An arginine in a surface loop is the landmark of this site on PurS, a subunit of phosphoribosylformylglycinamidine synthase from Bdellovibrionales. Nearby lie a proline-leucine loop, a helix with charged side chains and an exposed strand. The binder is a nanobody, numbered sequentially along its chain. All structures and binding changes here are computed, and none has been checked by measurement.

Target: MKVGIKIMPRDVILDTQGRAVESSMKSNGFELLSCRVGKYVEVTVASENKAEAQSQVEKMLKEGGLYNPLIEKFEIQIN

Starting nanobody: EVQLVESGGGLVQPGGSLRLSCAASGSISGILGKAWYRQAPGKGRELVAGITNNGRTLYADSVKGRFTISRDNAKNTLYLQMNSLRPEDTAVYYCAFFILNSESLRESAYWGQGTLVTVSS

Predicted structure:
């Protein structure tokens, strides 16, 4: 079963990549208010039960080092 | 219901030390990490130090070697030892607990109300 994880920098954390995109876009004549750059992680687990798959991914987030909770926040996307 | 309460702030001279404490007033499950943030007058809130569930720590460059984050899991308490304090460390200090919310499929955070640290002659 595939489970998606949207991972974004926390609002107060300096997002160097987003700032670089903002600068590049403005230099090229585009206007934007802001840019925040994150990552999308897809994991495939053997479970075919949605609740069980969610629990496995939650354990990876809590214990497995899938992301850095001090500088990043997440949203699980599961269908 | 959970509340985070900071204590240990105050007025201190440059070069001095303070120890901040953050105690949770209730039972918390799903903790992902704990951190200290600060907000100086006229500035945004910034990360000072953090500690993950597995004990990995992170410090802002401006406080490395001077500040130490620690925790007491039995008391559900977070600490910040602040040594060699400078006037630029003056801020309101906030603790935060980041938690997994299984209902919303995302994390949420508990924040304290803050404790003021003033470093001045």
């Amino acid at each position: 079963m595939k489970v998606g994880i949207k991972i974004m920098p926390r609002d107060v954390i300096l997002d160097t990549q987003g700032r670089a995109v903002e600068s590049s876009m403005k230099s090229n004549g585009f206007e934007l208010l802001s840019c925040r750059v994150g990552k999308y992680v897809e994991v495939t687990v053997a479970s075919e039960n949605k609740a069980e798959a969610q629990s496995q991914v939650e354990k990876m987030l809590k214990e497995g080092g899938l992301y850095n909770p001090l500088i990043e926040k997440f949203e699980i996307q599961i269908n | 219901e959970v509340q985070l309460v900071e204590s240990g702030g105050g007025l201190v001279q440059p070069g001095g030390s303070l120890r901040l404490s953050c105690a949770a007033s209730g039972s918390i499950s799903g903790i992902l990490g704990k951190a200290w943030y600060r907000q100086a007058p006229g500035k945004g809130r910034e990360l000072v130090a953090g500690i993950t569930n597995n004990g990995r720590t992170l410090y802002a460059d401006s406080v490395k070697g001077r500040f130490t984050i620690s925790r007491d899991n039995a008391k559900n308490t977070l600490y910040l030892q602040m040594n060699s304090l400078r006037p630029e460390d003056t801020a309101v200090y906030y603790c935060a607990f980041f938690i997994l919310n299984s209902e919303s499929l995302r994390e949420s955070a508990y924040w304290g109300q803050g404790t003021l640290v003033t470093v001045s002659s």

In the starting model, CDR3 reaches the target's arginine, R10, its helix (Q54, E58, K62) and its strand (K73 to I76). CDR1 touches target K62 and F74, CDR2 covers P69 and L70, and the framework meets V12. Each candidate is compared with the reference, meaning the best design so far. Swaps are always in the nanobody, and the residues they contact belong to the target.

With G33A in CDR1 and R106K in CDR3, the modelled interface improves. Alanine adds a methyl group against target P69, where glycine had no steady contact. Lysine still rests on E75 but gives up arginine's salt bridge, so the new packing is a plausible, unproven source of the gain. Both swaps enter the reference.

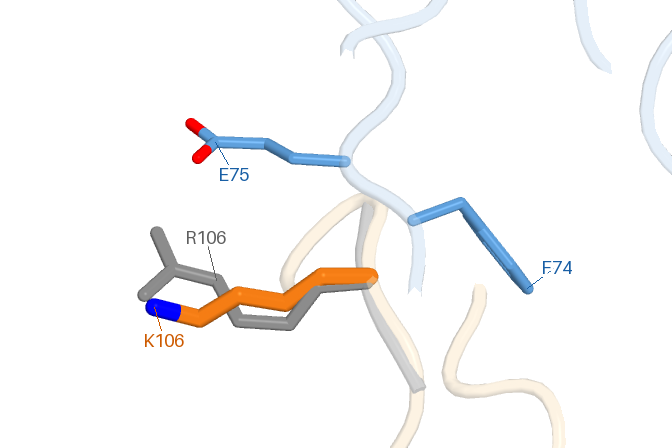
R106K beside target F74 and E75, with the old side chain gray, the new one orange and target residues blue. In every panel, a dashed line is a polar contact in that particular model; some don't hold up in repeat predictions, and the text doesn't count them.

R56Q in CDR2, with N101R, S104T and K106R in CDR3, gives a large predicted loss. The model cannot place this candidate reliably. Beforehand, R56 only grazes target L70, K106 lies against E75, and the other two have no steady partner, so the contacts offer little explanation.

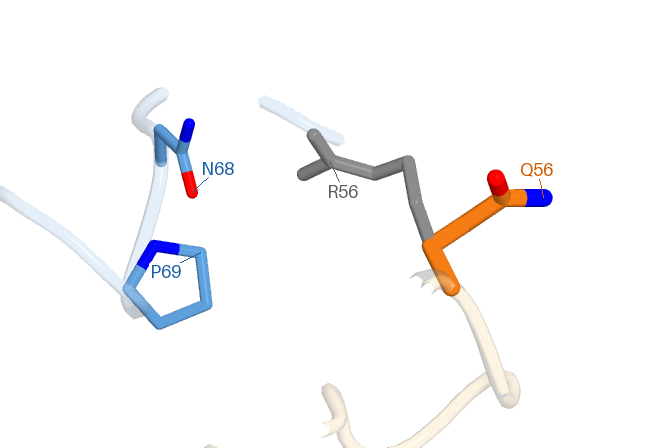
R56Q near target N68 and P69, overlaid on the earlier design's pose.

The CDR3 pair L105F and E107D is predicted to bind far worse, with no dependable binding geometry. In the reference, L105 sits against target Q54 and I76 and pairs its backbone with I76, while E107 forms a salt bridge with R10. One side chain grows and the other shortens, and their effects cannot be separated.

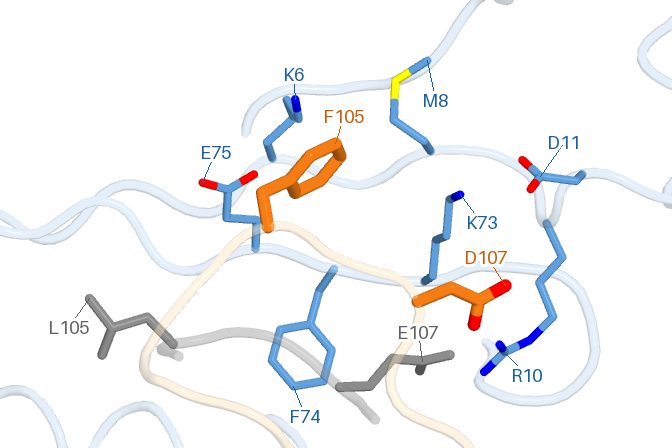
L105F and E107D on the earlier pose, with target residues including R10, K73 and F74.

Combining L32D in CDR1 with E107D is predicted to be severely damaging, and the binding position is again uncertain. Nanobody L32 lies against target F74 and K62. Aspartate could complement the lysine, but a charge is costly to bury beside an aromatic ring. The shorter acid facing R10 may also contribute.

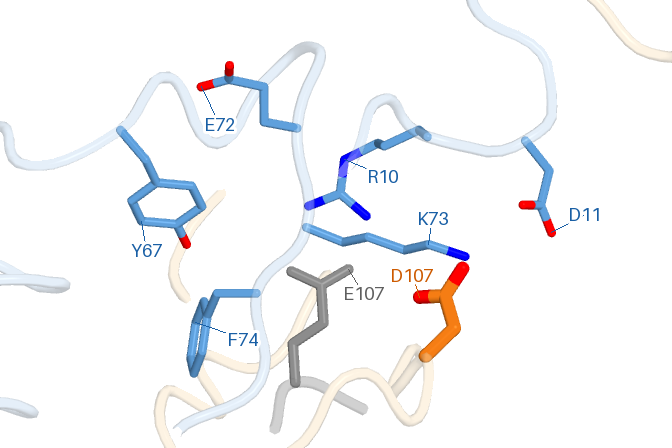
E107D superimposed on the earlier pose, near target R10, Y67 and F74.

The modelled interface deteriorates with L32G in CDR1 and L100F in CDR3. Glycine abandons target K62 and F74 and merely brushes P69. Phenylalanine keeps E58 and F74 but trades K62 for I76. Nanobody S102 also loses its hydrogen bond to E58, while framework R45 gains contact with V12. The leucines seem to cover the helix better.

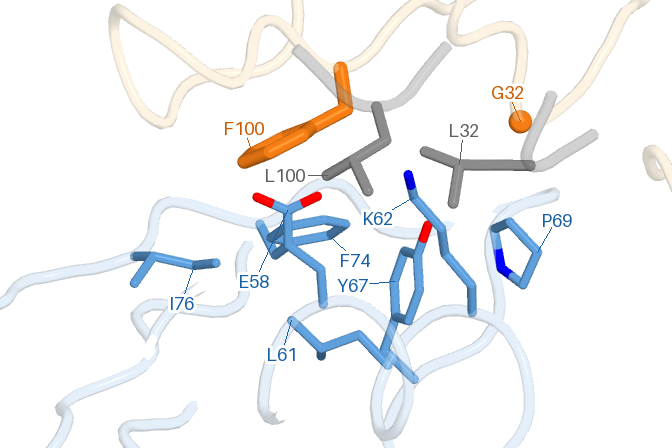
L100F and L32G among target residues including E58, K62, P69 and F74.

G30N in CDR1 plus S104T in CDR3 brings a predicted gain. Glycine hardly reaches target K62, whereas asparagine's amide hydrogen-bonds to it. Position 104 has no steady contact before or after, making the new bond the likelier explanation. This candidate becomes the reference.

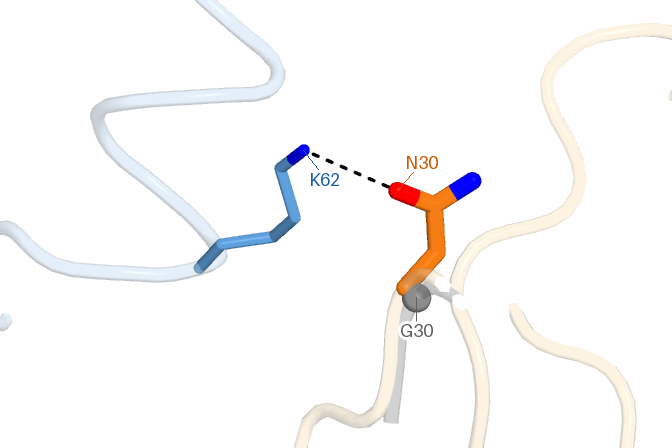
G30N next to target K62.

T52W in CDR2, together with F98E, L100Y and L105V in CDR3, is predicted to bind much worse. No trustworthy arrangement emerges. All four positions carry contacts in the reference: T52 with target P69 and L70, F98 with R10, L100 with E58 and F74, and L105 with Q54 and I76. Tryptophan might crowd the loop, but no swap is isolated.

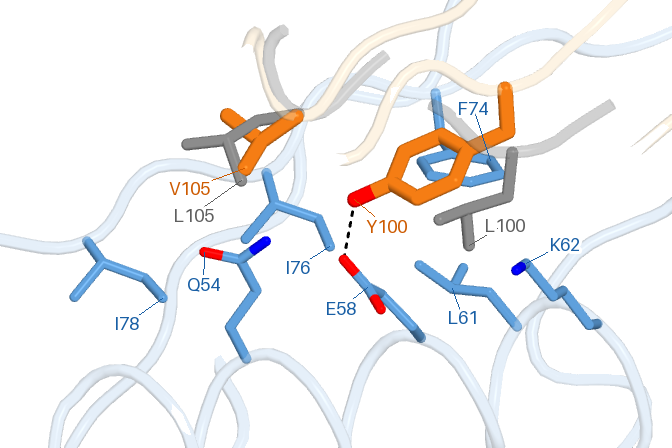
L100Y and L105V with target residues including Q54, E58, F74 and I76.

L105F and E107D, now on the updated reference, give a predicted loss. Phenylalanine preserves leucine's contacts with target Q54 and I76, including the backbone pairing. Aspartate holds R10 and K73 and adds F74, both packing against it and hydrogen-bonding to its backbone. Nanobody A33 also reaches L70. These contacts do not account for the decline.

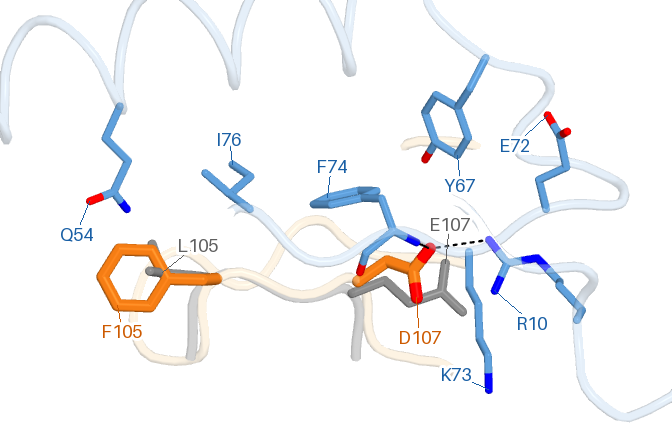
E107D and L105F with target residues including R10, Q54, F74 and I76.

A steep predicted loss follows L32F in CDR1 with L100Y, S102G and L105A in CDR3. The complex is too uncertain to read. Larger rings replace the leucines beside target F74, glycine removes the hydroxyl available to E58, and alanine offers less surface to Q54 and I76. Crowding and lost packing could both matter.

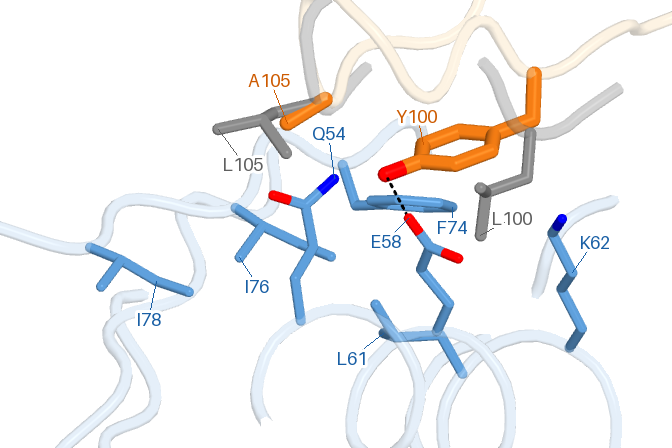
L100Y and L105A near target residues including Q54, E58, F74 and I76.

L32K in CDR1 and R56D in CDR2 are predicted to be highly damaging, leaving the nanobody without a settled placement. Lysine puts a positive charge where leucine meets target K62 and F74, which could cause repulsion. R56 only skims L70, so its charge reversal is harder to interpret.

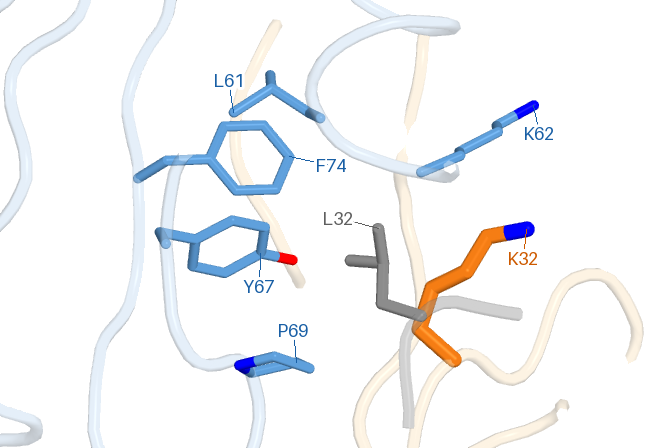
L32K among target L61, K62, Y67, P69 and F74.

With T52R in CDR2 and F98I in CDR3, the modelled interface deteriorates sharply. Arginine retains target P69 and L70, adds N68 and hydrogen-bonds to the Y67 backbone. Isoleucine, however, scarcely reaches R10, where phenylalanine packed. Although CDR1 gains loop contacts, framework Y37 and L47 lose target V12 and I13, suggesting a shift in how the nanobody sits.

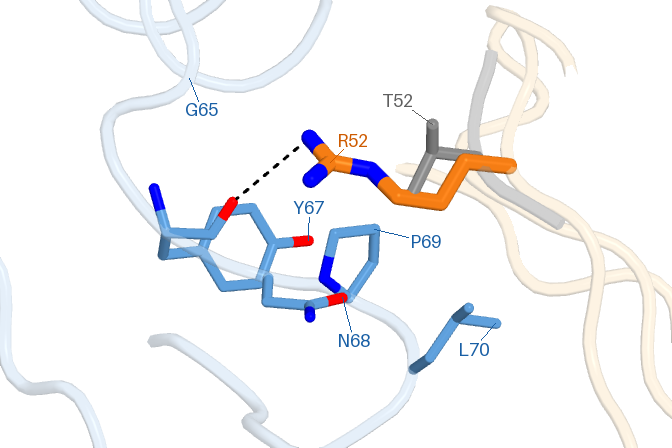
T52R against target G65, Y67, N68, P69 and L70.

L58T in CDR2 and S102N in CDR3 are predicted to bind far worse. Threonine still touches target L70, though with less nonpolar surface. Asparagine keeps the backbone hydrogen bond to Q54 but loses serine's bond to E58. The framework gains contacts with L70 and V12 and loses I13. Serine's short hydroxyl may suit the helix better.

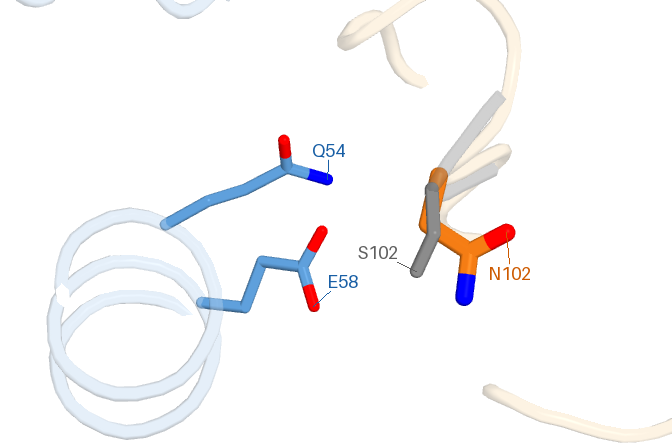
S102N beside target Q54 and E58.

N54L in CDR2, with F98T, E107D and A109D in CDR3, is predicted to be advantageous. Target R10 now has a hydrogen bond from T98 in place of ring packing, a new salt bridge from D109 and a retained one from D107. Such polar partners suit its positive guanidinium group. D107 also hydrogen-bonds to Y67 and the F74 backbone, and nanobody L54 gains packing against E63.

Elsewhere, nanobody N53 bonds to the target's K62 backbone, L32 moves from F74 toward P69, A33 gains L70 and L47 loses I13. No single swap can take the credit, but E107D, previously seen only in losses, is evidently workable in this company. All four join the reference.

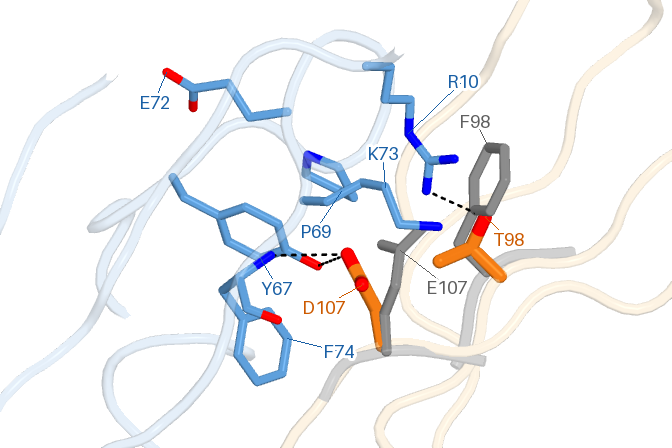
E107D and F98T with target residues including R10, Y67 and F74.

K106E and D109A, both in CDR3, produce a large predicted loss, and the model finds no convincing fit. Glutamate puts a negative charge beside target E75, and alanine cannot supply aspartate's salt bridge to R10. Either electrostatic change could be responsible.

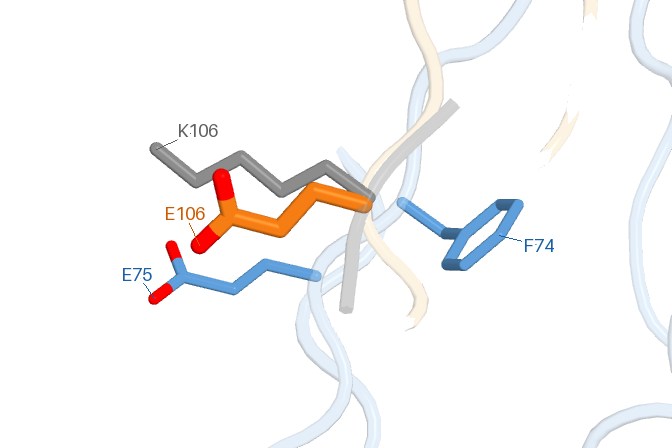
K106E near target F74 and E75, laid onto the earlier pose.

The modelled interface deteriorates markedly with S102Y and L105I in CDR3. Isoleucine keeps leucine's contacts with target Q54 and I76. Tyrosine gives up serine's hydrogen bonds to Q54 and E58, instead lying against E58 and bonding to K62, while nanobody N30 loses its own bond to K62. The ring may disrupt the polar contacts along the helix.

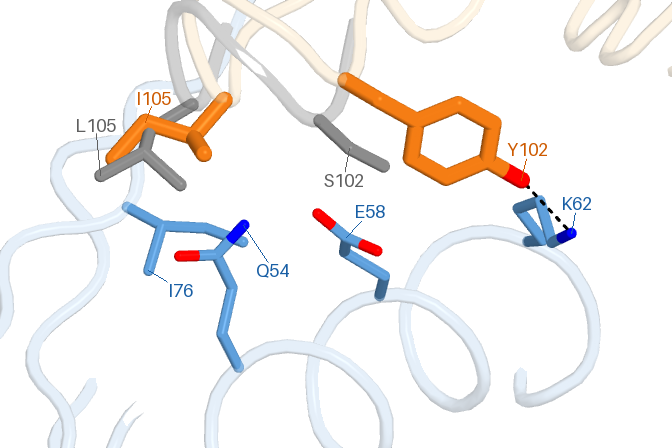
L105I and S102Y with target Q54, E58, K62 and I76.

N53W in CDR2, alongside S102R, K106Y and D107V in CDR3, is predicted to be very damaging. Its binding position is unresolved. Valine cannot replace aspartate's bonds to target R10 and Y67, and bulkier residues arrive at the K62 backbone, E58 and E75, so there are several possible causes.

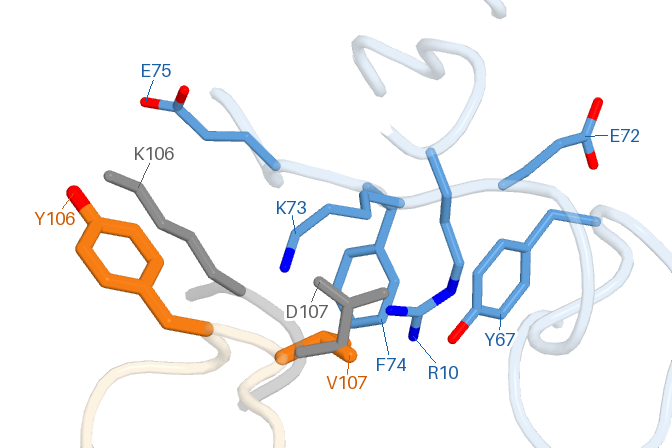
D107V and K106Y overlaid on the earlier pose, with target residues including R10, Y67 and E75.

L32T and A33V in CDR1, with S102D and L105I in CDR3, are predicted to bind much worse and yield no credible complex. Aspartate may repel target E58, serine's partner in the reference. The other swaps introduce branching close to the backbone, which could disturb packing around P69, L70 and I76.

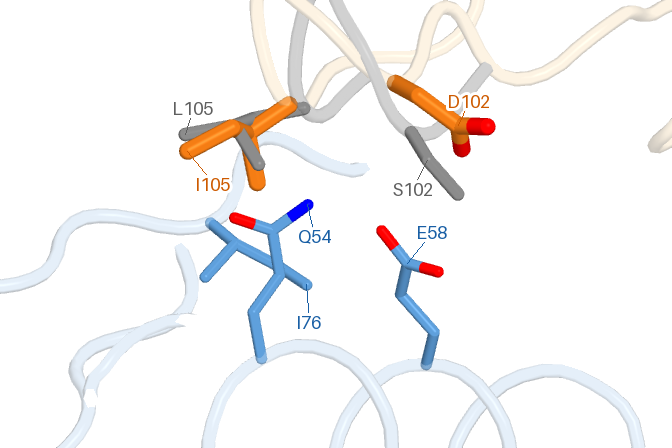
L105I and S102D near target Q54, E58 and I76.

N30E and K34V in CDR1, L54Y in CDR2 and L105V in CDR3 together give a heavy predicted loss. Glutamate turns the hydrogen bond with target K62 into a salt bridge, but tyrosine loses leucine's packing on E63. Position 34 remains marginal at L70, and V105 keeps Q54 and I76. These modest changes do not explain so large a drop.

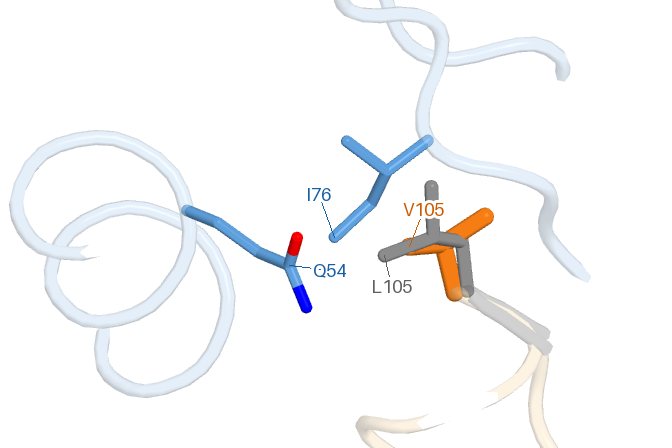
L105V beside target Q54 and I76.

The best design overall carries G30N, G33A, N54L, F98T, S104T, R106K, E107D and A109D. It is predicted to bind far better than the starting nanobody, with moderate confidence in the modelled interface.

Final nanobody: EVQLVESGGGLVQPGGSLRLSCAASGSISNILAKAWYRQAPGKGRELVAGITNLGRTLYADSVKGRFTISRDNAKNTLYLQMNSLRPEDTAVYYCAFTILNSETLKDSDYWGQGTLVTVSS

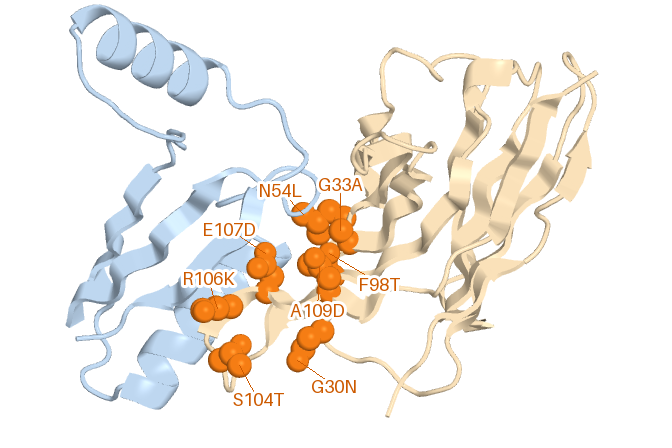
The whole final complex, with the target pale blue, the nanobody pale orange and side chains that differ from the start as orange spheres.

For this target, the predictions favor surrounding R10 with polar nanobody residues: aspartates at 107 and 109 and threonine at 98. Along the helix, they favor N30 and N53 bonding to target K62, a small serine at 102 for Q54 and E58, and leucine at 54 against E63. The P69 and L70 loop takes compact packing from nanobody L32, A33, T52 and L58, while framework Y37 covers V12. Toward the strand, they favor L100 against target F74, L105 pairing with I76, and K106 beside E75.

The predictions argue against replacing the leucines at 32, 100 and 105 or the serine at 102, enlarging position 52, and placing acids opposite target E58 or E75. Because every candidate combines swaps, these are trends and cannot be assigned firmly to single residues.